# Mutating a nanobody against nicotinamide-nucleotide adenylyltransferase

The target is nicotinamide-nucleotide adenylyltransferase from Methanococcus maripaludis.

Target sequence: MRAFLIGRWQPFHKGHLEIIKKISKEVDEIIIGIGSCQKSHTLTDPFTAGERMMMITKTLENYDINYYAIPINDIDYNAVWVSCVESLTPPFTTIYTGNSLVRELFSEKNYNVKKPELYNRTDYSGTKIRKKMLDGSNWEHLVPEEVVKVIEEIDGINRIRRLSEKDYDEE

Starting nanobody, numbered sequentially along the chain: QLQLVESGGGLVQAGGSMRLSCAASRNIGSALVGWHRQAPGKQRELVAKILLTKTGYADSVKGRFTISRDNTKNTVYLQMNSLKVEDTAVYYCAAQFHPLESWYWGQGTQVTVSS

Backbone model:
């Protein structure tokens, strides 16, 4: 049995990891969709799809979990988005998502749509973690150790800070 | 930049009717659009939603509220009939344009139902 789980992973954090670990006990394989794969180098989407894939794959090396990591790009055409996902992924019948639009689109195509068991910690939010990275607050305890190493390797904190700076001398 | 602007709220007597409007600054024809409400001391709740031609309603408003869309005006409506005092709340328009997006929220409009 194979399940689909899609997120932005900006960045991959401990809440995401706990969801994946719980799903892995219910299914044989997990398809991890790396959504909005074309977006990077903005404050809301600082990391490339490849960098996010590295965060996920290096973290999951520490677990006995069978998975695929697959980039999924946005399209401006919701009526066919599920078909685009299907063209990029191995077959699946079950999807875990908390996103309302994703739930509606897959439910219309007769998928088994499940809500992931929520991790009851307000700190595990990509938005909050990115804010901490920008303002210098402590963020490293909110993500897996391998994600810290990836962000250090790509100089991710300085990337975020540079993205927040206004161009000073551009005409 | 997306803006959602609610209008049509105000004071109404129980049993009355009111129509809320949500005007969007861009095309919302393919978006999931919802009306949410938050009564004092309560959590925000979804009361009605529309995606393309499909609609959905909370049990507390079924048969009394109708959501509709006019794509030529980029506007979504909530027709509220047979209003009850318990319908008193701030009503928010919200939209999700693409998979994986969070809700984009309007500023809200107050609806007060007096007995």
């Amino acid at each position: 049995m194979r399940a689909f789980l899609i997120g932005r992973w900006q960045p991959f954090h401990k809440g995401h990891l706990e969801i994946i670990k719980k799903i892995s006990k219910e299914v044989d394989e997990i398809i991890i969709g790396i959504g909005s794969c074309q977006k990077s180098h903005t404050l809301t989407d600082p990391f490339t799809a490849g960098e996010r894939m590295m965060m996920i794959t290096k973290t999951l090396e520490n677990y006995d979990i069978n998975y695929y990591a697959i980039p999924i790009n946005d399209i401006d055409y919701n009526a066919v988005w599920v078909s685009c996902v299907e063209s990029l992924t191995p077959p699946f019948t079950t999807i875990y998502t908390g996103n309302s639009l994703v739930r509606e689109l897959f439910s219309e195509k007769n998928y088994n749509v499940k809500k992931p068991e929520l991790y009851n910690r307000t700190d595990y939010s990509g938005t909050k973690i990115r804010k901490k990275m920008l303002d210098g607050s402590n963020w490293e305890h909110l993500v897996p150790e391998e994600v810290v190493k990836v962000i250090e390797e790509i100089d991710g904190i300085n990337r975020i800070r540079r993205l927040s700076e206004k161009d000073y001398d551009e005409e | 930049q997306l803006q959602l602007v609610e209008s049509g709220g105000g004071l109404v007597q129980a049993g009355g009717s009111m129509r809320l409007s949500c005007a969007a600054s861009r095309n919302i024809g393919s978006a999931l659009v919802g009306w949410h409400r938050q009564a004092p001391g309560k959590q925000r709740e979804l009361v009605a939603k529309i995606l393309l031609t499909k609609t959905g309603y909370a049990d507390s408003v079924k048969g009394r509220f109708t959501i509709s869309r006019d794509n030529t005006k980029n506007t979504v409506y909530l027709q509220m009939n047979s209003l009850k005092v318990e319908d008193t709340a701030v009503y928010y328009c919200a939209a999700q344009f693409h998979p994986l997006e969070s809700w984009y929220w309007g500023q809200g409009t107050q609806v007060t139902v007096s007995s």

Every structure and outcome here comes from computation, not from measurement.

## Mutant 1: F97E

Phe97, in the binder's CDR3 loop, hydrogen bonds through its backbone to target Asn78. Replacing it with glutamate is predicted to be advantageous, and this mutant becomes the baseline for comparison.

Glu97 keeps the backbone bond and adds no contact, so the contacts do not explain the gain. A charged side chain may simply suit an exposed position better than an aromatic ring.

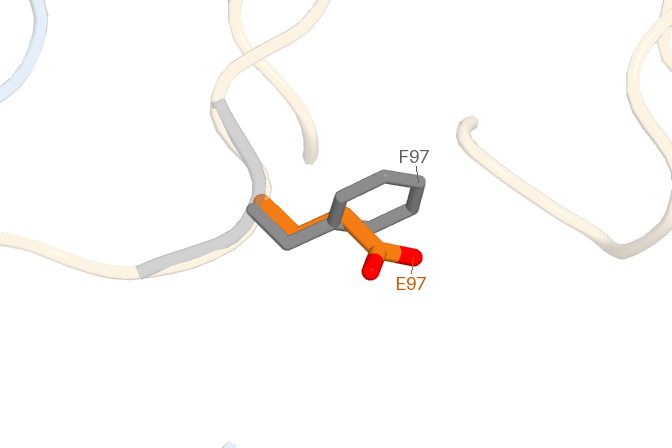
F97E, with the old side chain in gray and the new one in orange; target residues, blue in other close-ups, are too distant to appear. The close-ups each come from a single predicted structure, whose polar contacts are dashed; a bond that most other predictions lack is treated as absent in the text.

## Mutant 2: P99G

Pro99 in CDR3 rests against target Trp81 and Leu101. The calculation strongly disfavors glycine here, so proline stays.

The mutant cannot be placed reliably on the target. Proline offers a nonpolar ring and restrains the backbone, and glycine probably sacrifices both the packing and the loop's shape.

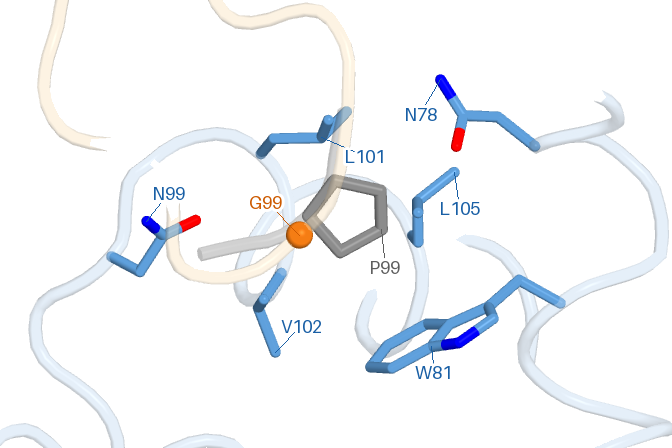
P99G among target Asn78, Trp81, Leu101 and Leu105.

## Mutant 3: H98G

The neighboring binder residue, His98, lies against target Asp76. Changing it to glycine is expected to reduce affinity sharply, and the baseline stands.

No dependable complex emerges. Losing the Asp76 contact could matter, but glycine may also leave CDR3 too flexible to present its other side chains.

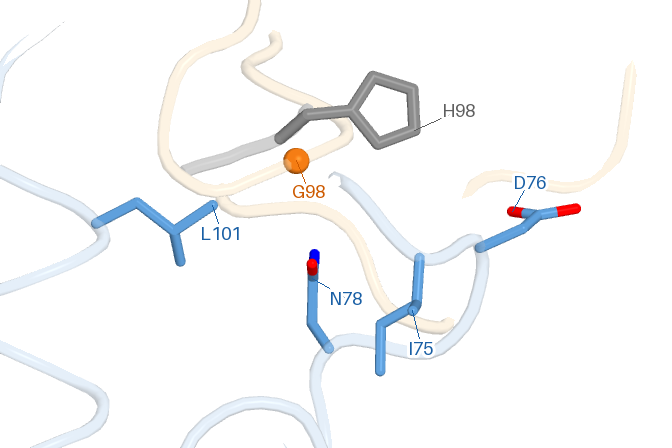
H98G near target Ile75, Asp76, Asn78 and Leu101.

## Mutant 4: Q96V, L100S and E101H

Three CDR3 residues change together. Binder Gln96 touches target Leu101 and hydrogen bonds to its backbone, binder Leu100 fits against target Ile6, Arg8 and Gly35, and the backbone of binder Glu101 bonds to target Asn99. The combination is predicted to be highly damaging and is dropped.

Its binding geometry is uncertain. Valine cannot make glutamine's side-chain hydrogen bond, and serine offers little of leucine's nonpolar surface, but the loss cannot be assigned to one mutation.

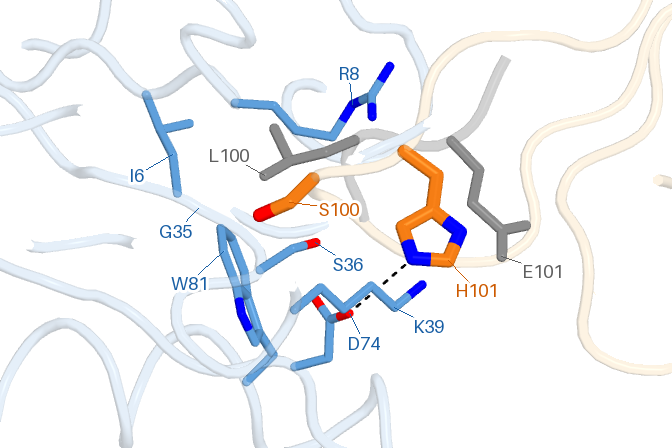
L100S and E101H, with target residues including Ile6, Arg8, Gly35 and Lys39.

## Mutant 5: Q96Y, P99M and W103Q

In CDR3, Gln96 and Pro99 both meet target Leu101, Pro99 also meets target Trp81, and Trp103 leans on target Ser100. Mutating all three is heavily disfavored by the calculation, and none is kept.

The prediction settles on no clear arrangement. Tyrosine may crowd position 96, methionine may loosen the loop, and glutamine lacks tryptophan's broad packing face.

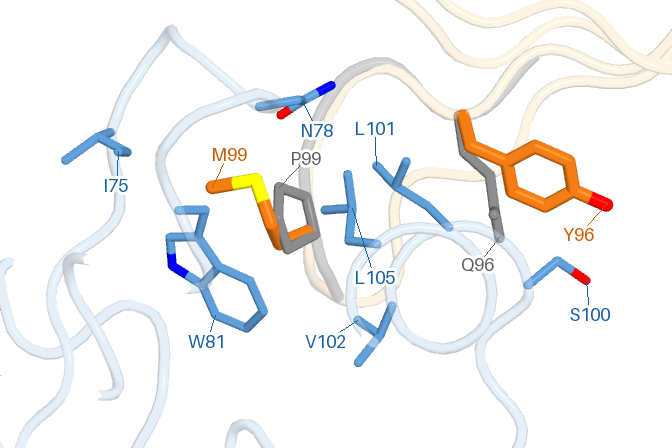
P99M and Q96Y beside target Trp81, Ser100, Leu101 and Leu105.

## Mutant 6: K54H

Lys54 in the binder's CDR2 touches Glu108 on a target helix. Histidine is predicted to be tolerated, with no real change, so the baseline retains lysine.

His54 preserves the contact and adds a hydrogen bond to Glu108. That bond may bring little net benefit because water can satisfy the same groups.

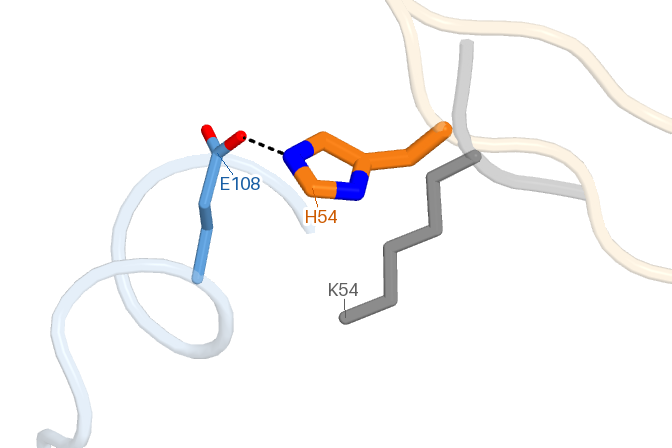
K54H next to target Glu108.

## Mutant 7: L32M, K54N and L100F

Leu32 in CDR1 covers target Ser100, Leu101 and Glu104. Binder Lys54 meets target Glu108, and binder Leu100 sits against target Ile6, Arg8 and Gly35. Together, these mutations are expected to reduce affinity greatly and are discarded.

The new contacts cannot be read with confidence. Phenylalanine may be too bulky for the space leucine occupies, although the flexible methionine or shorter asparagine could also contribute.

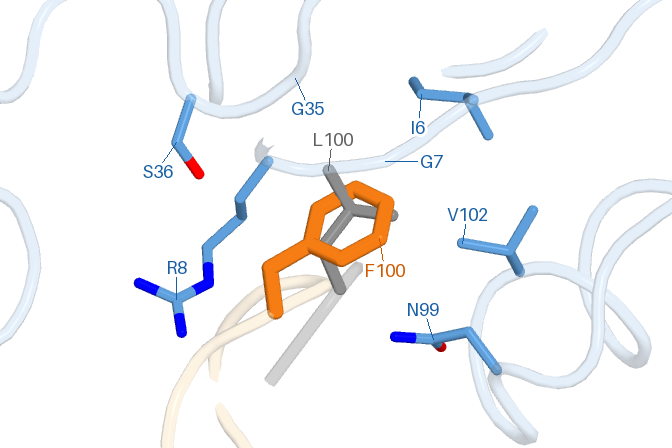
L100F among target Ile6, Gly7, Arg8, Gly35 and Val102.

## Mutant 8: L32V, L51I and L100I

Three binder leucines change. Leu32 and CDR2's Leu51 share target Leu101 and Glu104, Leu51 also reaches target Leu105, and Leu100 faces target Ile6, Arg8 and Gly35. The set is predicted to be severely damaging, leaving the baseline intact.

No convincing bound structure results. All three replacements remain hydrophobic but branch closer to the backbone, which suggests that shape matters at one or more of these sites.

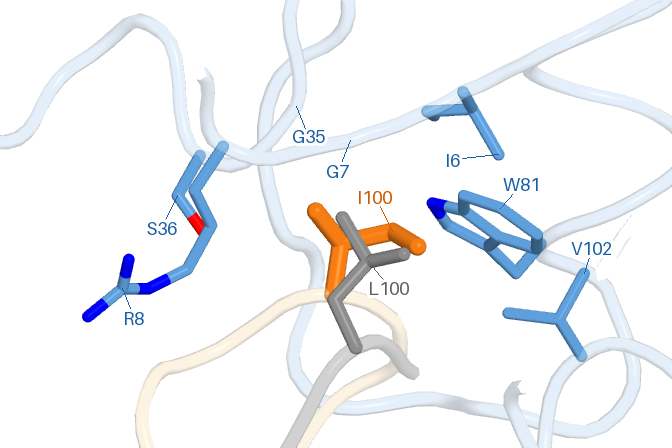
L100I with target Ile6, Arg8, Gly35, Trp81 and Val102.

## Mutant 9: K54R, H98K and L100I

Binder Lys54 and His98 touch the acidic target residues Glu108 and Asp76, respectively, while binder Leu100 meets target Ile6, Arg8 and Gly35. The calculation is essentially indifferent to this combination, and it is not adopted.

Arg54 forms a salt bridge with Glu108, Lys98 forms one with Asp76, and Ile100 keeps leucine's partners. Isoleucine can therefore fit in this setting. The bridges may be worth little, or may offset a small cost at position 100.

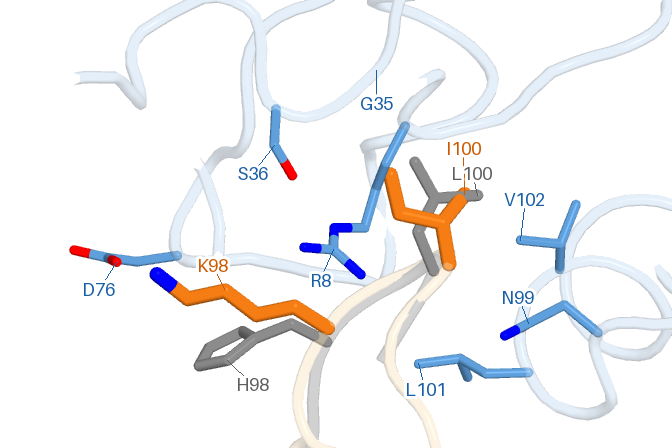
L100I and H98K near target Arg8, Gly35, Asp76 and Val102.

## Mutant 10: E97I, H98K and L100I

Binder Glu97 bonds through its backbone to target Asn78. It changes alongside binder His98, which touches target Asp76, and Leu100, which touches target Ile6, Arg8 and Gly35. This mutant is expected to reduce affinity substantially and is set aside.

Its placement on the target is unreliable. Since H98K and L100I are tolerated in mutant 9, suspicion falls on E97I, though K54R is also absent here. A preference for polarity at position 97 would agree with mutant 1.

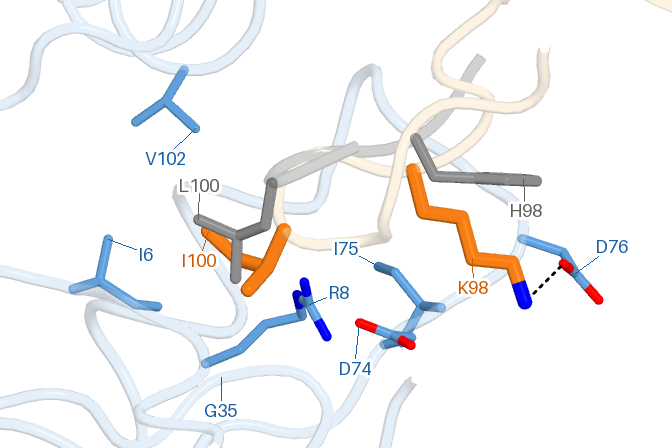
L100I and H98K alongside target Ile6, Arg8, Gly35 and Asp76.

## Mutant 11: P99G, L100Y and W103F

Within CDR3, Pro99 contacts target Trp81 and Leu101, Leu100 contacts target Ile6, Arg8 and Gly35, and Trp103 contacts target Ser100. The three mutations are strongly disfavored by the calculation, so the baseline holds.

There is no trustworthy interface to inspect. P99G is very damaging alone and could account for the result, which leaves the effects of the two aromatic replacements unknown.

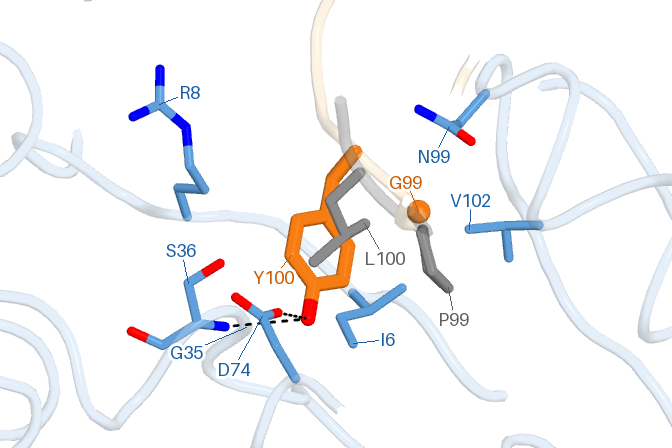
L100Y and P99G with target Ile6, Arg8, Gly35 and Asn99.

## Mutant 12: L52F, K54R and H98K

Leu52 in CDR2 has no consistent partner on the target, whereas binder Lys54 and His98 touch target Glu108 and Asp76. This combination is expected to enhance affinity, and all three mutations join F97E in the baseline.

Phe52 now lies against target Asn78 and Ala79, Arg54 adds a salt bridge to Glu108, and binder Leu100 reaches target Val102. Lys98 only grazes target Asp76, Asn78 and Leu101. The ring's added reach is a plausible source of the gain, since the other two mutations also occur in the neutral mutant 9, but L52F is not tested alone.

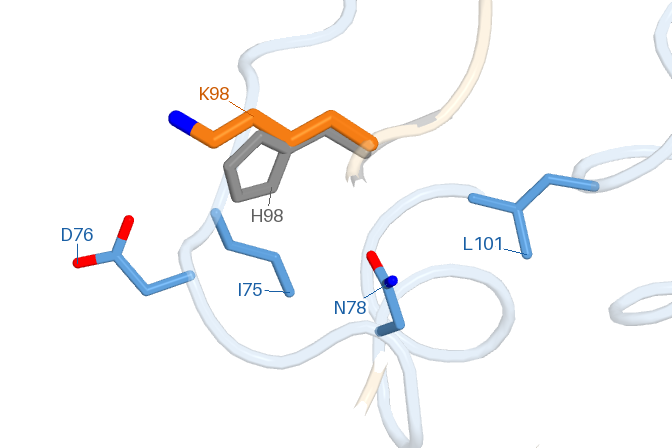
H98K beside target Ile75, Asp76, Asn78 and Leu101.

## Mutant 13: Q96L

Binder Gln96 rests on target Leu101 and hydrogen bonds to its backbone. Leucine in its place is predicted to be damaging, and glutamine is retained.

Leu96 still touches Leu101 but cannot form the bond. Binder Lys49, Leu51 and Leu100 also lose packing with target Glu104, Leu105 and Val102, respectively. The glutamine amide thus seems to help seat the nanobody along this helix.

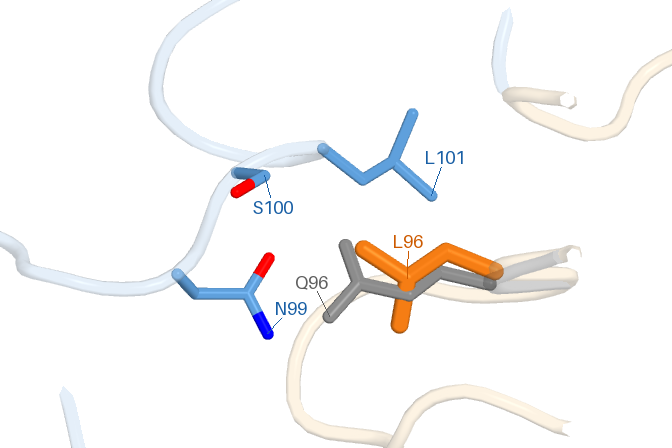
Q96L facing target Asn99, Ser100 and Leu101.

## Mutant 14: L32D, P99Q and L100F

Binder Leu32 and Pro99 both contact target Leu101 among other residues, while binder Leu100 nestles against target Ile6, Arg8, Gly35 and Val102. The calculation disfavors these replacements by a wide margin, and they go no further.

The binding mode is unresolved. Likely liabilities include a negative charge near target Glu104, the loss of proline's rigidity and a bulky ring at position 100.

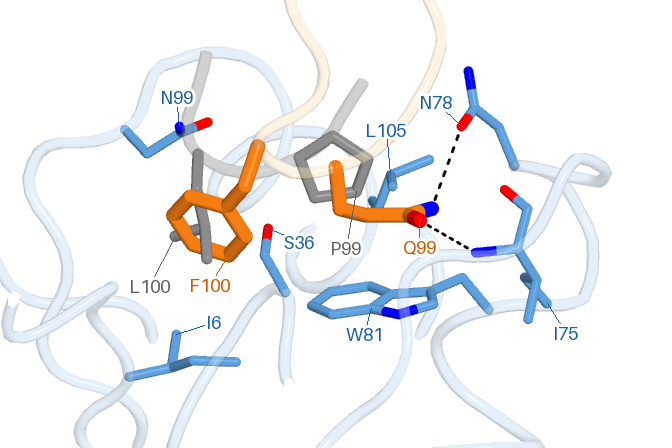
L100F and P99Q among target Ile6, Asn78, Trp81 and Leu105.

## Mutant 15: F52W, P99I and W103T

Binder Phe52 covers target Asn78 and Ala79, Pro99 meets target Trp81 and Leu101, and Trp103 meets target Ser100. The trio is predicted to be very damaging and is not carried forward.

Trp52 keeps only Ala79, and Thr103 makes no lasting contact. Ile99 adds target Asn78 and Leu105, binder Gln96 gains a hydrogen bond to target Asn99, and binder Glu101 gains a salt bridge to target Lys39. However, binder Lys49, Leu51 and Leu100 lose the same helix packing as in mutant 13. The new contacts may reflect a shifted, poorer fit.

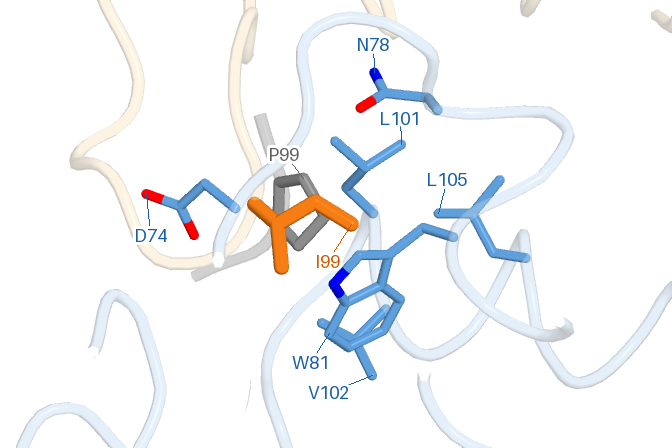
P99I against target Asn78, Trp81, Leu101 and Leu105.

## Mutant 16: K98Q

Binder Lys98 brushes target Asp76, Asn78 and Leu101. Glutamine is predicted to be tolerated without a clear benefit, so the baseline is unchanged.

Gln98 makes similarly faint contacts, extending to target Asp74 and Ile75, while binder Leu51 loses target Leu105. A positive charge appears unnecessary at position 98.

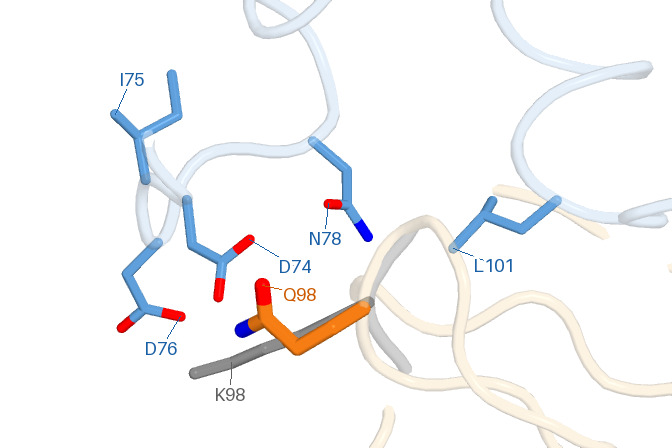
K98Q near target Asp74, Ile75, Asp76, Asn78 and Leu101.

## Mutant 17: K98R

The same binder lysine, loosely engaged around target Asp76, now becomes arginine. Affinity is expected to stay about level, and lysine remains.

Arg98 forms a salt bridge with Asp76. As in mutant 9, pairing charges brings no evident gain, perhaps because stripping water from them costs about as much as the pairing returns.

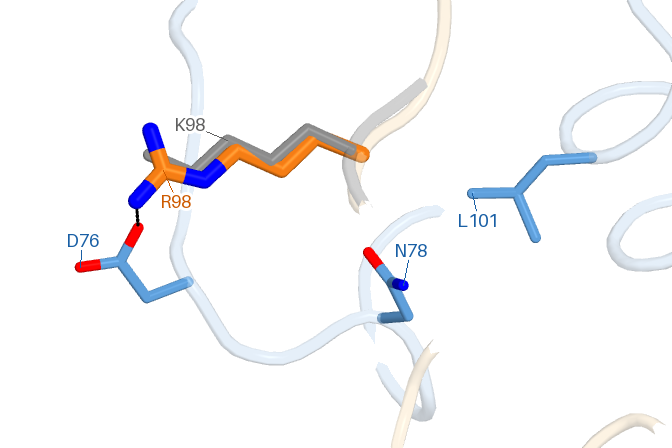
K98R with target Asp76, Asn78 and Leu101.

## Mutant 18: S30N, G56S and K98Q

Ser30 in CDR1 makes a backbone hydrogen bond to target Asn78. Gly56 in CDR2 has no stable target contact, and binder Lys98 skims target Asp76, Asn78 and Leu101. The combination is favored by the calculation and becomes the baseline.

Asn30 keeps the backbone bond, adds a hydrogen bond to the backbone of Asn78, and settles against target Tyr77 and Asn78. Gln98 hydrogen bonds to Asp76, while Ser56 remains unengaged. Binder Leu100 gains contact with target Gly7 and a backbone bond to target Asn99. Because K98Q alone is neutral, S30N is a plausible contributor, but an indirect effect of G56S or cooperation among the three cannot be excluded.

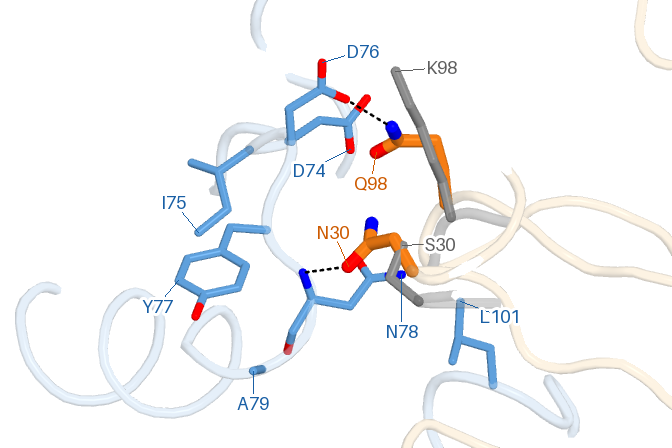
S30N and K98Q beside target Asp76, Tyr77, Asn78 and Ala79.

## The resulting design

Mutant 18 ranks highest overall, carrying S30N, L52F, K54R, G56S, F97E and H98Q relative to the start. The calculation favors it greatly over the starting nanobody, with moderate confidence in the predicted interface.

Final sequence: QLQLVESGGGLVQAGGSMRLSCAASRNIGNALVGWHRQAPGKQRELVAKILFTRTSYADSVKGRFTISRDNTKNTVYLQMNSLKVEDTAVYYCAAQEQPLESWYWGQGTQVTVSS

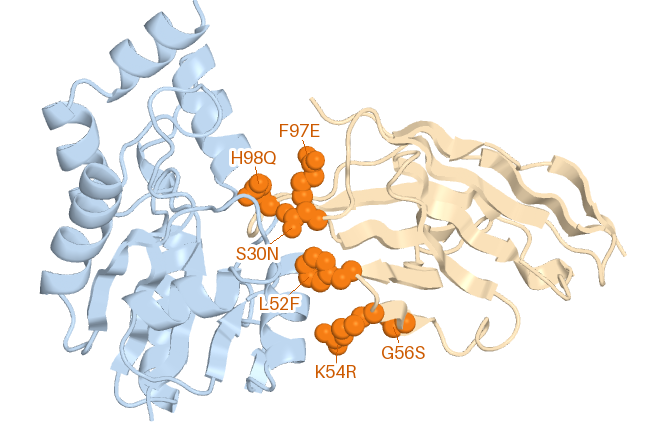
The final complex, with the target in pale blue, the binder in pale orange and side chains that differ from the start as orange spheres.

## What the predictions favor against this target

The favored binders cover the target helix from Ser100 to Glu108. Binder Leu32 and Leu51 supply nonpolar surface around target Leu101, binder Trp103 covers target Ser100, and binder Lys49 pairs with target Glu104. At binder position 96, glutamine is preferred to leucine, probably for its bond to the target backbone.

In CDR3, the predictions favor proline at 99, against target Trp81, and an aliphatic side chain at 100, against target Ile6, Arg8 and Gly35. Leucine serves there, with isoleucine tolerated in one combination. Position 97 does best with glutamate. Position 98 accepts histidine, lysine, arginine or glutamine, even with little contact, so its intolerance of glycine likely reflects loop shape.

Around target Tyr77 to Ala79, the better combinations place a hydrogen-bonding asparagine at binder position 30 and a phenylalanine ring at 52. Binder position 54 accepts lysine, histidine or arginine, and extra salt bridges alone are not a dependable route to improvement.

The clearest things to avoid are glycine at binder positions 98 or 99 and loss of the Gln96 hydrogen bond. Aromatic residues or serine at 100, and replacements of Leu32, Leu51 or Trp103, also warrant caution, though they are tested only within disfavored combinations.